The binder covered a long helix on the target, a DUF3301 domain-containing protein from a Cellvibrionales bacterium. This surface ran from an oily, aromatic stretch to a charged end beside a polar loop. All structures and binding effects described here came from computation, not measurement.

Target sequence: MSLSIYHILFLSLGLLLGWYFFSELKVRELTLQAARKHCQLMQVQLLDQSVGLYRVWFKRGADKRLHWWRNYQFEFTSTGEERYQGFIIVLGNRVESIDLGVHKFPDQEN

Starting binder, a two-helix miniprotein of 86 residues: SEEEERIEREQERLMRENVRLFGEMLEVMGEILGLDREIRRLAKKGDSEEIRREIRRLRREIRRLYRRGMRFYRQFMINTIIILAL

Folding the sequences together gives this model.
């Protein structure tokens, strides 16, 4: 068949939709697993069992190449009474850092 | 010519298959999103061992669906490459 503009648009849409959804889901799952592990180590509880994409940018990685920089936000509690925000930075497909921010530590009495 | 007719038939076959695969991908995406909503709903109910077990079960199901969706997507990509190469 001769390929019309509608065929090209459909093929493009299918490729972009698939790439976006399955790539984002994969990175989100890896990020969530990292958040759960880190919260367990810091003796805090991850709330909602989810992470949300907060910011996207470009950054140069350790290999000197540009990668998608993703900053995921999650919520946790150390006392069970309040919600605190934490952030996970993912560079490409690798977790770069996890930041719990300012919160009450489980071992501290204030 | 006969060769042109053969090429056109193969392109049409692959395009029809890609329409089907696109529908399968959308179905998988919808199922994953539904399970993700259920996980969030369970997480809001509390943090008991029963809830954690159910969430783990749903995550295993999401991983199965992810693998199936990736198979559909890979075939969609392969077919697209062949369609454009013809």
């Amino acid at each position: 068949m001769s390929l019309s503009i509608y065929h090209i648009l459909f093929l493009s849409l299918g490729l972009l939709l698939g790439w976006y959804f399955f790539s984002e889901l994969k990175v989100r799952e890896l990020t969530l697993q990292a958040a759960r592990k880190h919260c367990q180590l810091m003796q805090v509880q991850l709330l909602d069992q989810s992470v949300g994409l907060y910011r996207v940018w470009f950054k140069r990685g350790a290999d000197k190449r540009l990668h998608w920089w993703r900053n995921y936000q999650f919520e946790f509690t150390s006392t069970g009474e309040e919600r605190y925000q934490g952030f996970i930075i993912v560079l490409g497909n690798r977790v770069e850092s996890i930041d719990l921010g300012v919160h009450k530590f489980p071992d501290q009495e204030n | 010519s006969e060769e042109e007719e053969r090429i056109e038939r193969e392109q049409e076959r692959l395009m029809r298959e890609n329409v089907r695969l696109f529908g399968e991908m959308l179905e998988v995406m919808g199922e994953i999103l539904g399970l993700d909503r259920e996980i969030r709903r369970l997480a809001k109910k509390g943090d008991s061992e029963e809830i954690r077990r159910e969430i783990r079960r749903l995550r295993r199901e999401i991983r199965r669906l992810y693998r199936r969706g990736m198979r559909f997507y890979r075939q969609f990509m392969i077919n697209t490459i062949i369609i454009l190469a013809l």

Each variant was compared with the baseline, the best design up to that point. Swapped residues are always the binder's, and the residues they touch are the target's.

The first variant swapped Tyr66 to Ile and Tyr73 to His in the binder's second helix. Tyr66 had touched target Phe22 and Leu25, while Tyr73 hydrogen-bonded to the backbone of Leu15 and Trp19. The pair presumably made a superior binder, and became the baseline. Both smaller residues let go of target Phe22, but His73 kept the hydrogen bonds, perhaps with less crowding.

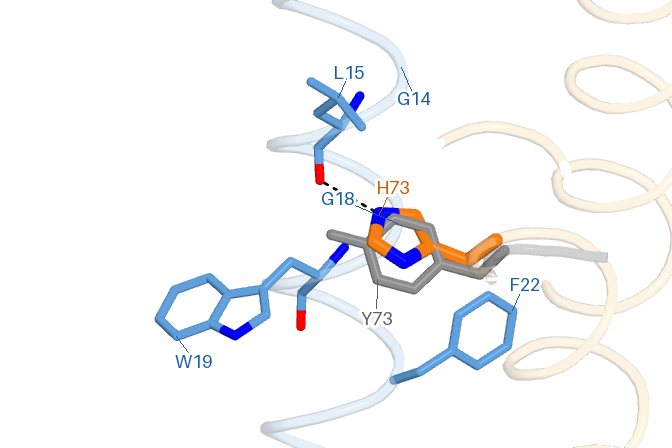
Tyr73 to His, with the old side chain gray, the new one orange, and target residues including Leu15, Gly18 and Trp19 blue. Throughout, dashed lines are the polar contacts of just the one model drawn; a bond that most other predictions lack is treated as absent in the text.

Arg60 to Glu changed a residue without steady contacts, and Phe76 to Tyr a ring against target Phe10, Leu11, Gly14 and Leu15. The complex was likely no different, so the baseline stayed. Tyr76 added a hydrogen bond to the Phe10 backbone, which may only have repaid the cost of burying its hydroxyl.

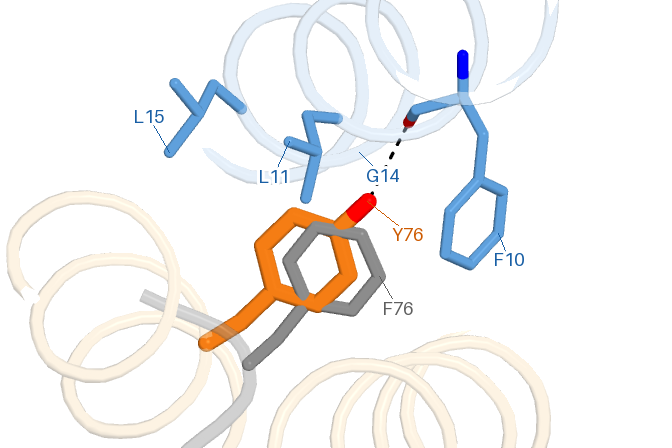
Phe76 to Tyr beside target Phe10, Leu11, Gly14 and Leu15.

Ile55 to Leu and Gly69 to Ala altered residues that rested on target Gln49 and grazed target Phe22, respectively. Predicted binding deteriorated sharply. Leu55 lost its partner, Ala69 met Phe21, and the binder shifted, pulling three first-helix residues off target Phe22. Small changes in shape had apparently disturbed the wider fit.

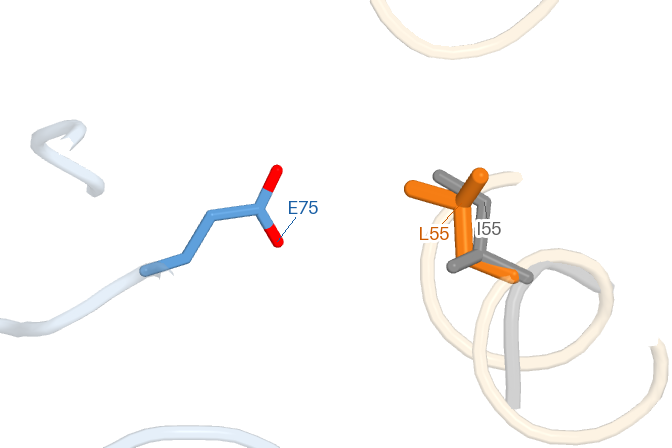
Ile55 to Leu near target Glu75, with the old binder overlaid on the new pose.

In the first helix, Asn18 to Met accompanied Val19 to Phe. Asn18 had brushed target Phe10 and Leu11, and Val19 lay against Phe10. The modelled hold was neither tighter nor looser. Met18 settled on Leu11 and Phe19 stayed on Phe10, suggesting that extra bulk offered little here.

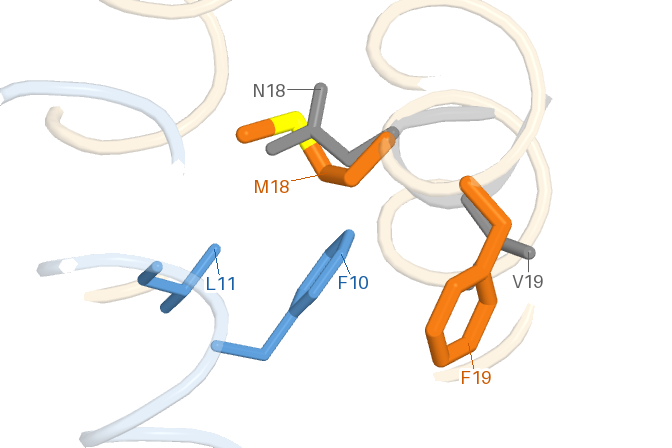
Asn18 to Met and Val19 to Phe beside target Phe10 and Leu11.

Phe22 to Tyr and Phe76 to Trp enlarged two binder rings that both touched target Phe10 and Gly14. The result was presumably an inferior binder. Trp76 gained a hydrogen bond to the Leu11 backbone, but Tyr22 lost Leu13 and Gly14. That oily patch may have been a poor home for a hydroxyl.

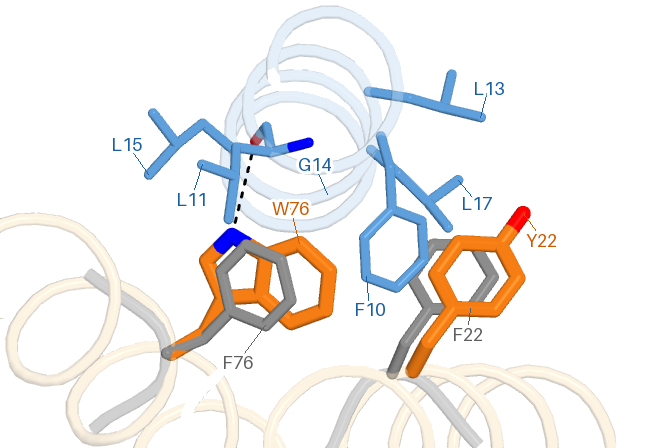
Phe22 to Tyr and Phe76 to Trp around target Phe10, Leu11, Gly14 and Leu17.

Met29 to Tyr came with Ala43 to Arg. Met29 had lain across target Leu17, Phe21 and Phe22, and Ala43 against Asp48. The complex was likely looser. The binder moved, placing Tyr29 on Tyr20 and Arg43 on Tyr54, and the packing it surrendered on target Phe22 and Leu25 probably mattered.

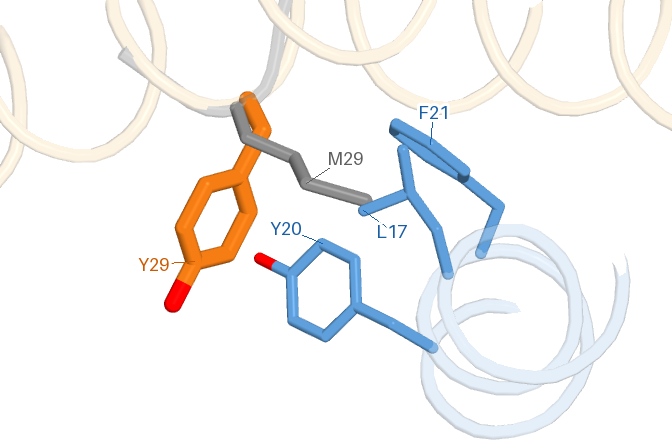
Met29 to Tyr near target Leu17, Tyr20 and Phe21, with the old binder overlaid.

Met15 to Phe and Met25 to Ile replaced one methionine on target His7, Phe10 and Leu11 and another on target Phe22. Computed binding remained comparable. Both replacements kept those partners, and Phe15 also reached Met1, so other sizeable hydrophobic residues seemed able to do the job.

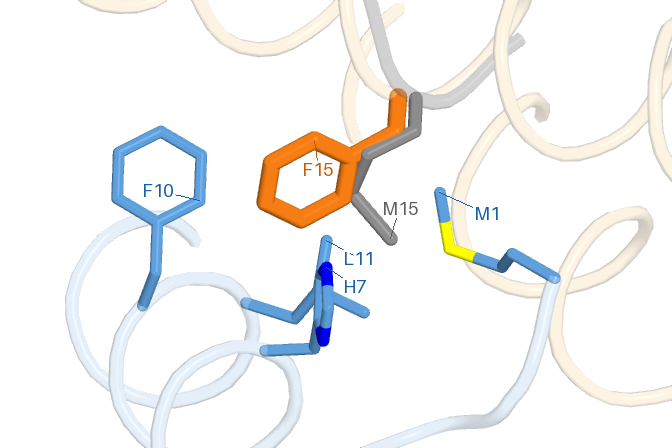
Met15 to Phe among target Met1, His7, Phe10 and Leu11.

Met29 to Ile revisited the contact with target Leu17, Phe21 and Phe22, while Arg63 to Lys changed a residue skimming Glu29. The expected hold was about the same. Ile29 lost Leu17 but kept both aromatic partners, which apparently sufficed, and Lys63 preserved a peripheral positive charge.

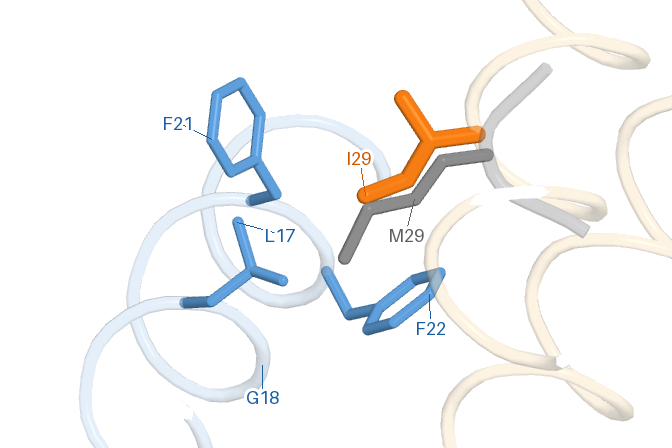
Met29 to Ile beside target Leu17, Phe21 and Phe22.

Next came Phe22 to Met and Arg59 to Val. The binder's ring had covered target Phe10, Leu13, Gly14 and Leu17, while Arg59 formed a salt bridge with Glu29 and a hydrogen bond to the Gln49 backbone. This binder was predicted to be far inferior. It could not be placed reliably, leaving its contacts unknown; plausibly, two widely separated anchors had weakened together.

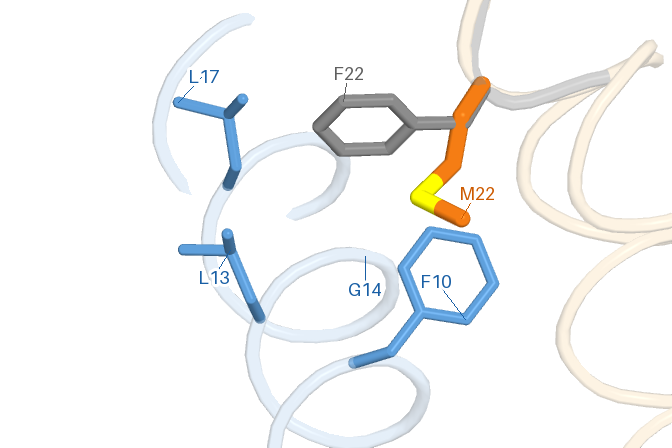
Phe22 to Met, laid onto the earlier pose, near target Phe10, Leu13, Gly14 and Leu17.

Ile32 to Lys and Ile39 to Leu changed a contact with target Leu25 and a glancing one with Gln49. The complex was likely looser than the baseline's. Lys32 formed a salt bridge with Glu24 and a hydrogen bond with Tyr20, but the binder shifted. The polar gains seemingly failed to offset disrupted packing around target Phe22.

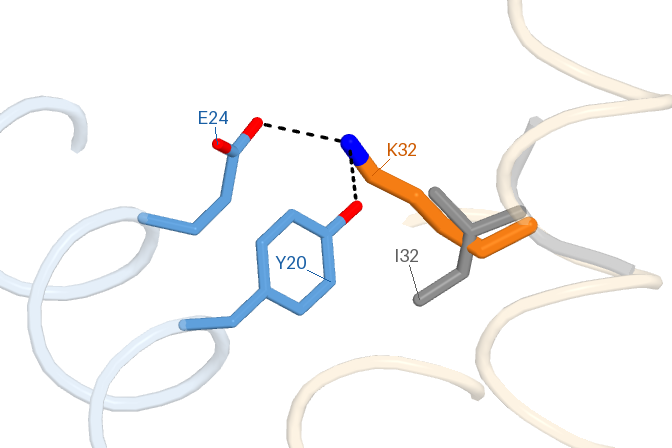
Ile32 to Lys near target Tyr20 and Glu24, with the old binder overlaid.

Met29 to Trp and Ala43 to His replaced the methionine on target Leu17, Phe21 and Phe22 and the alanine on Asp48. Modelled binding deteriorated. His43 hydrogen-bonded to Asp48, but Trp29 lay on Tyr20 and Phe21, perhaps too bulky to stay against target Phe22.

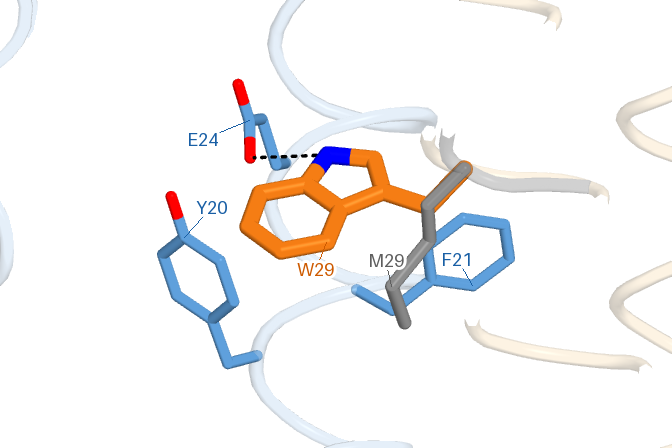
Met29 to Trp near target Tyr20, Phe21 and Glu24, with the old binder overlaid.

Val28 to Ala trimmed a residue on target Phe22, and Ile62 to Leu reshaped one just reaching Glu29. The predicted hold neither tightened nor loosened. Both new residues made only faint contact, suggesting that these positions bore little load.

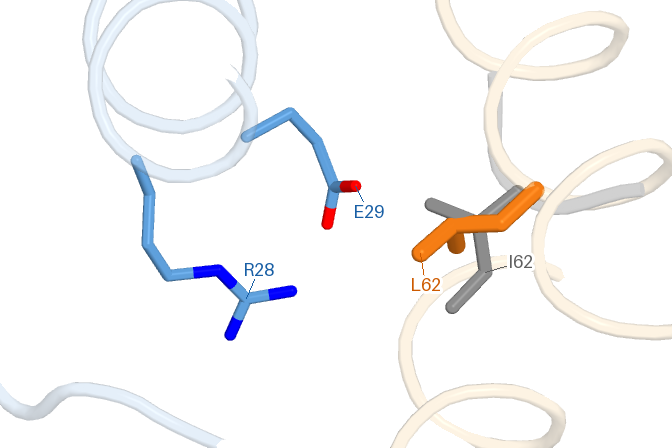
Ile62 to Leu beside target Arg28 and Glu29.

Asp47 to Ile replaced a loop residue hydrogen-bonded to target Gln45, while Ile66 to Tyr restored the original residue against Leu25. The binder was presumably on par with the baseline. Ile47 met Glu81 and Arg83, and Tyr66 regained target Phe22. This hinted that His73 had mattered more in the first variant, though the loop swap clouded the comparison.

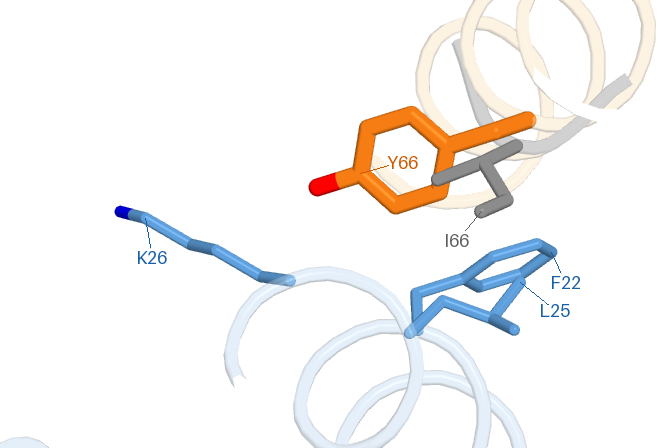
Ile66 to Tyr near target Phe22, Leu25 and Lys26, with the old binder overlaid.

Met15 to Ala and Phe22 to Met changed binder residues that together spanned the target helix from His7 to Leu17. The complex was likely much looser. Ala15 had no lasting contact, and Met22 kept only Phe10 and Gly14, so the probable cause was lost hydrophobic burial.

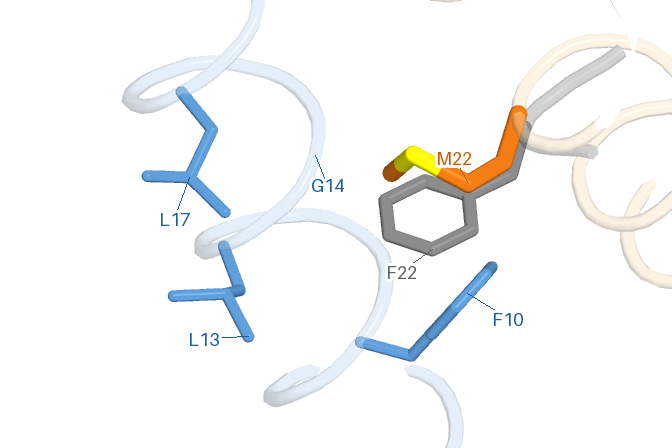
Phe22 to Met beside target Phe10, Leu13, Gly14 and Leu17.

Leu33 to Pro was paired with Arg59 to His. Leu33 had touched target Phe21, and Arg59 had engaged Glu29, Leu32 and Gln49. Computed binding deteriorated greatly. Pro33 lost contact and His59 touched only Ser50. Proline tends to break helices, and histidine lacks arginine's reach and dependable charge, so either could have contributed.

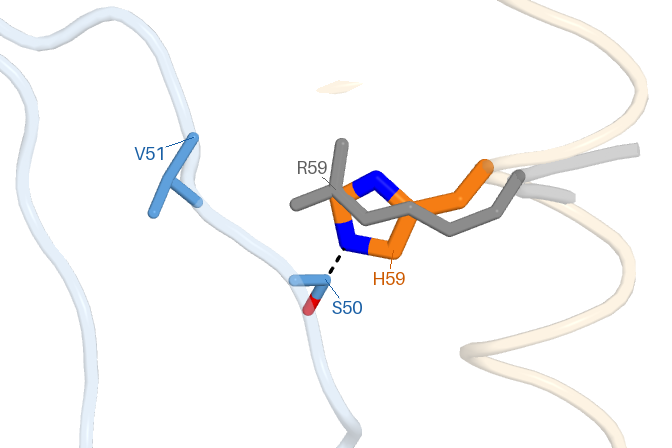
Arg59 to His near target Ser50 and Val51, with the old binder overlaid.

Ile32 to His and Ile62 to Glu put polar groups where isoleucines had met target Leu25 and brushed Glu29. The expected hold was looser. His32 turned to Tyr20 and Glu24, Glu62 found no steady partner, and binder Asp36 lost its salt bridge to Arg28. As with Lys32, leaving Leu25 may have been costly.

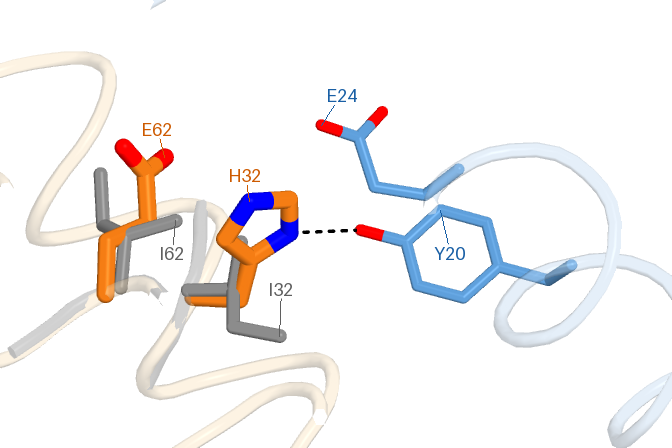
Ile32 to His and Ile62 to Glu, with target Tyr20 and Glu24 and the old binder overlaid.

Asn18 to Asp and Leu84 to Val altered light contacts, the former with target Phe10 and Leu11, the latter with Leu3 and Ile8. Predicted binding stayed on par with the baseline. Asp18 leaned on Leu11 and Val84 still grazed Leu3, consistent with tolerant positions at the rim.

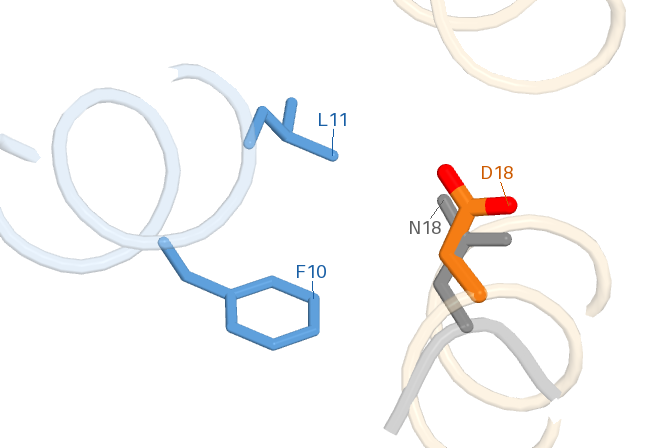
Asn18 to Asp beside target Phe10 and Leu11.

Arg40 to Lys came with Met70 to Phe. Arg40 had sat near the similarly charged target Arg28, and Met70 against target Phe22 and Lys26. The complex was likely tighter, and this variant became the baseline. Phe70 kept both partners and added Ser23, while Lys40 made no steady contact. Broader packing, reduced repulsion or both could explain the gain.

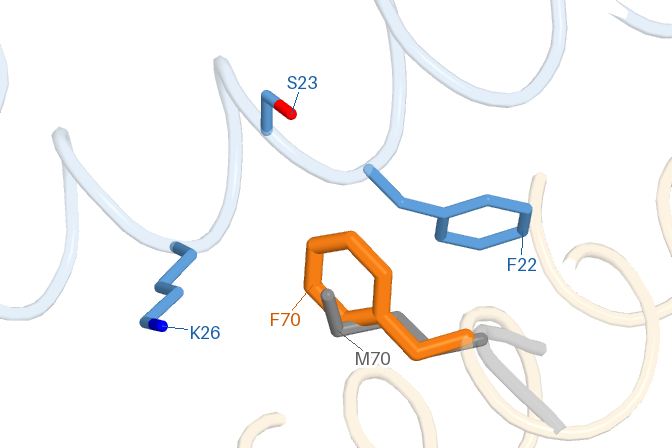
Met70 to Phe beside target Phe22, Ser23 and Lys26.

Met29 to Tyr was then combined with Phe76 to Val. Met29 now touched target Phe21 and Phe22, and Phe76 covered Phe10, Leu11, Gly14 and Leu15. Modelled binding improved, and both swaps were kept. Tyr29 added Leu25, Val76 retained only Leu15, and binder Glu8, Asn18 and Met25 gained contacts. The smaller valine may have let the first helix settle closer. Tyr29 had fared worse alongside Arg43 on the earlier baseline, so its value probably depended on context.

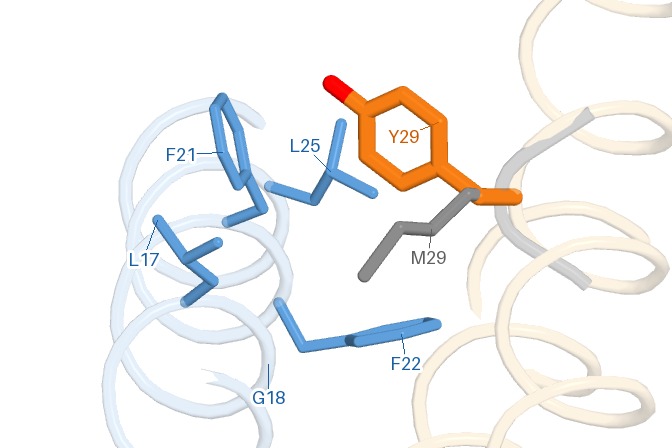
Met29 to Tyr beside target Phe21, Phe22 and Leu25.

That variant was the best overall, with a confidently modelled interface and predicted binding far better than at the start. It carried Tyr29, Lys40, Ile66, Phe70, His73 and Val76.

Final sequence: SEEEERIEREQERLMRENVRLFGEMLEVYGEILGLDREIKRLAKKGDSEEIRREIRRLRREIRRLIRRGFRFHRQVMINTIIILAL

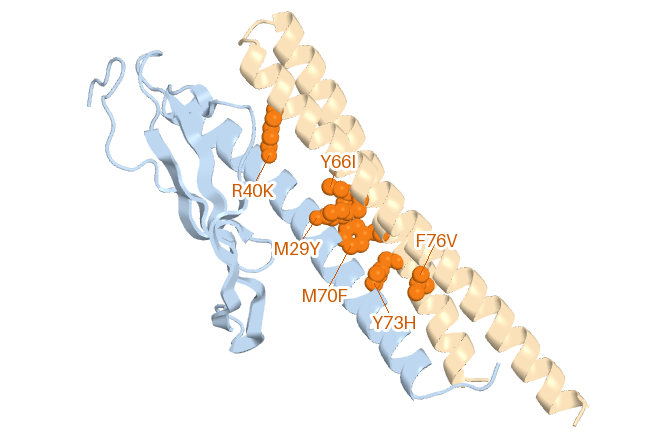
The final complex, with the target pale blue, the binder pale orange, and side chains that differ from the start as orange spheres.

Against this target, the predictions favored a long hydrophobic face ending in polar anchors. On the binder's first helix, that meant a sizeable oily residue at 15, phenylalanine at 22 over target Phe10 and Gly14, a residue at 29 that stayed on target Phe21 and Phe22, and isoleucine at 32 against target Leu25. On the second, the preferred design used Arg59 to engage target Glu29 and Gln49, Phe70 to cover target Phe22 and Lys26, and His73 to hydrogen-bond to the backbone of target Leu15. Binder positions 18, 28, 60, 63 and 84 appeared tolerant, and 76 did not need a ring.

The predictions disfavored variants with methionine at binder position 22, polar residues at 32, proline at 33, bulky residues at 43, no arginine at 59, or Leu55 together with Ala69. Drifting away from target Phe22 and Leu25 toward Tyr20 was a recurring warning sign, even when it brought new hydrogen bonds. Because every swap came with a partner, these preferences applied most securely to the combinations tried.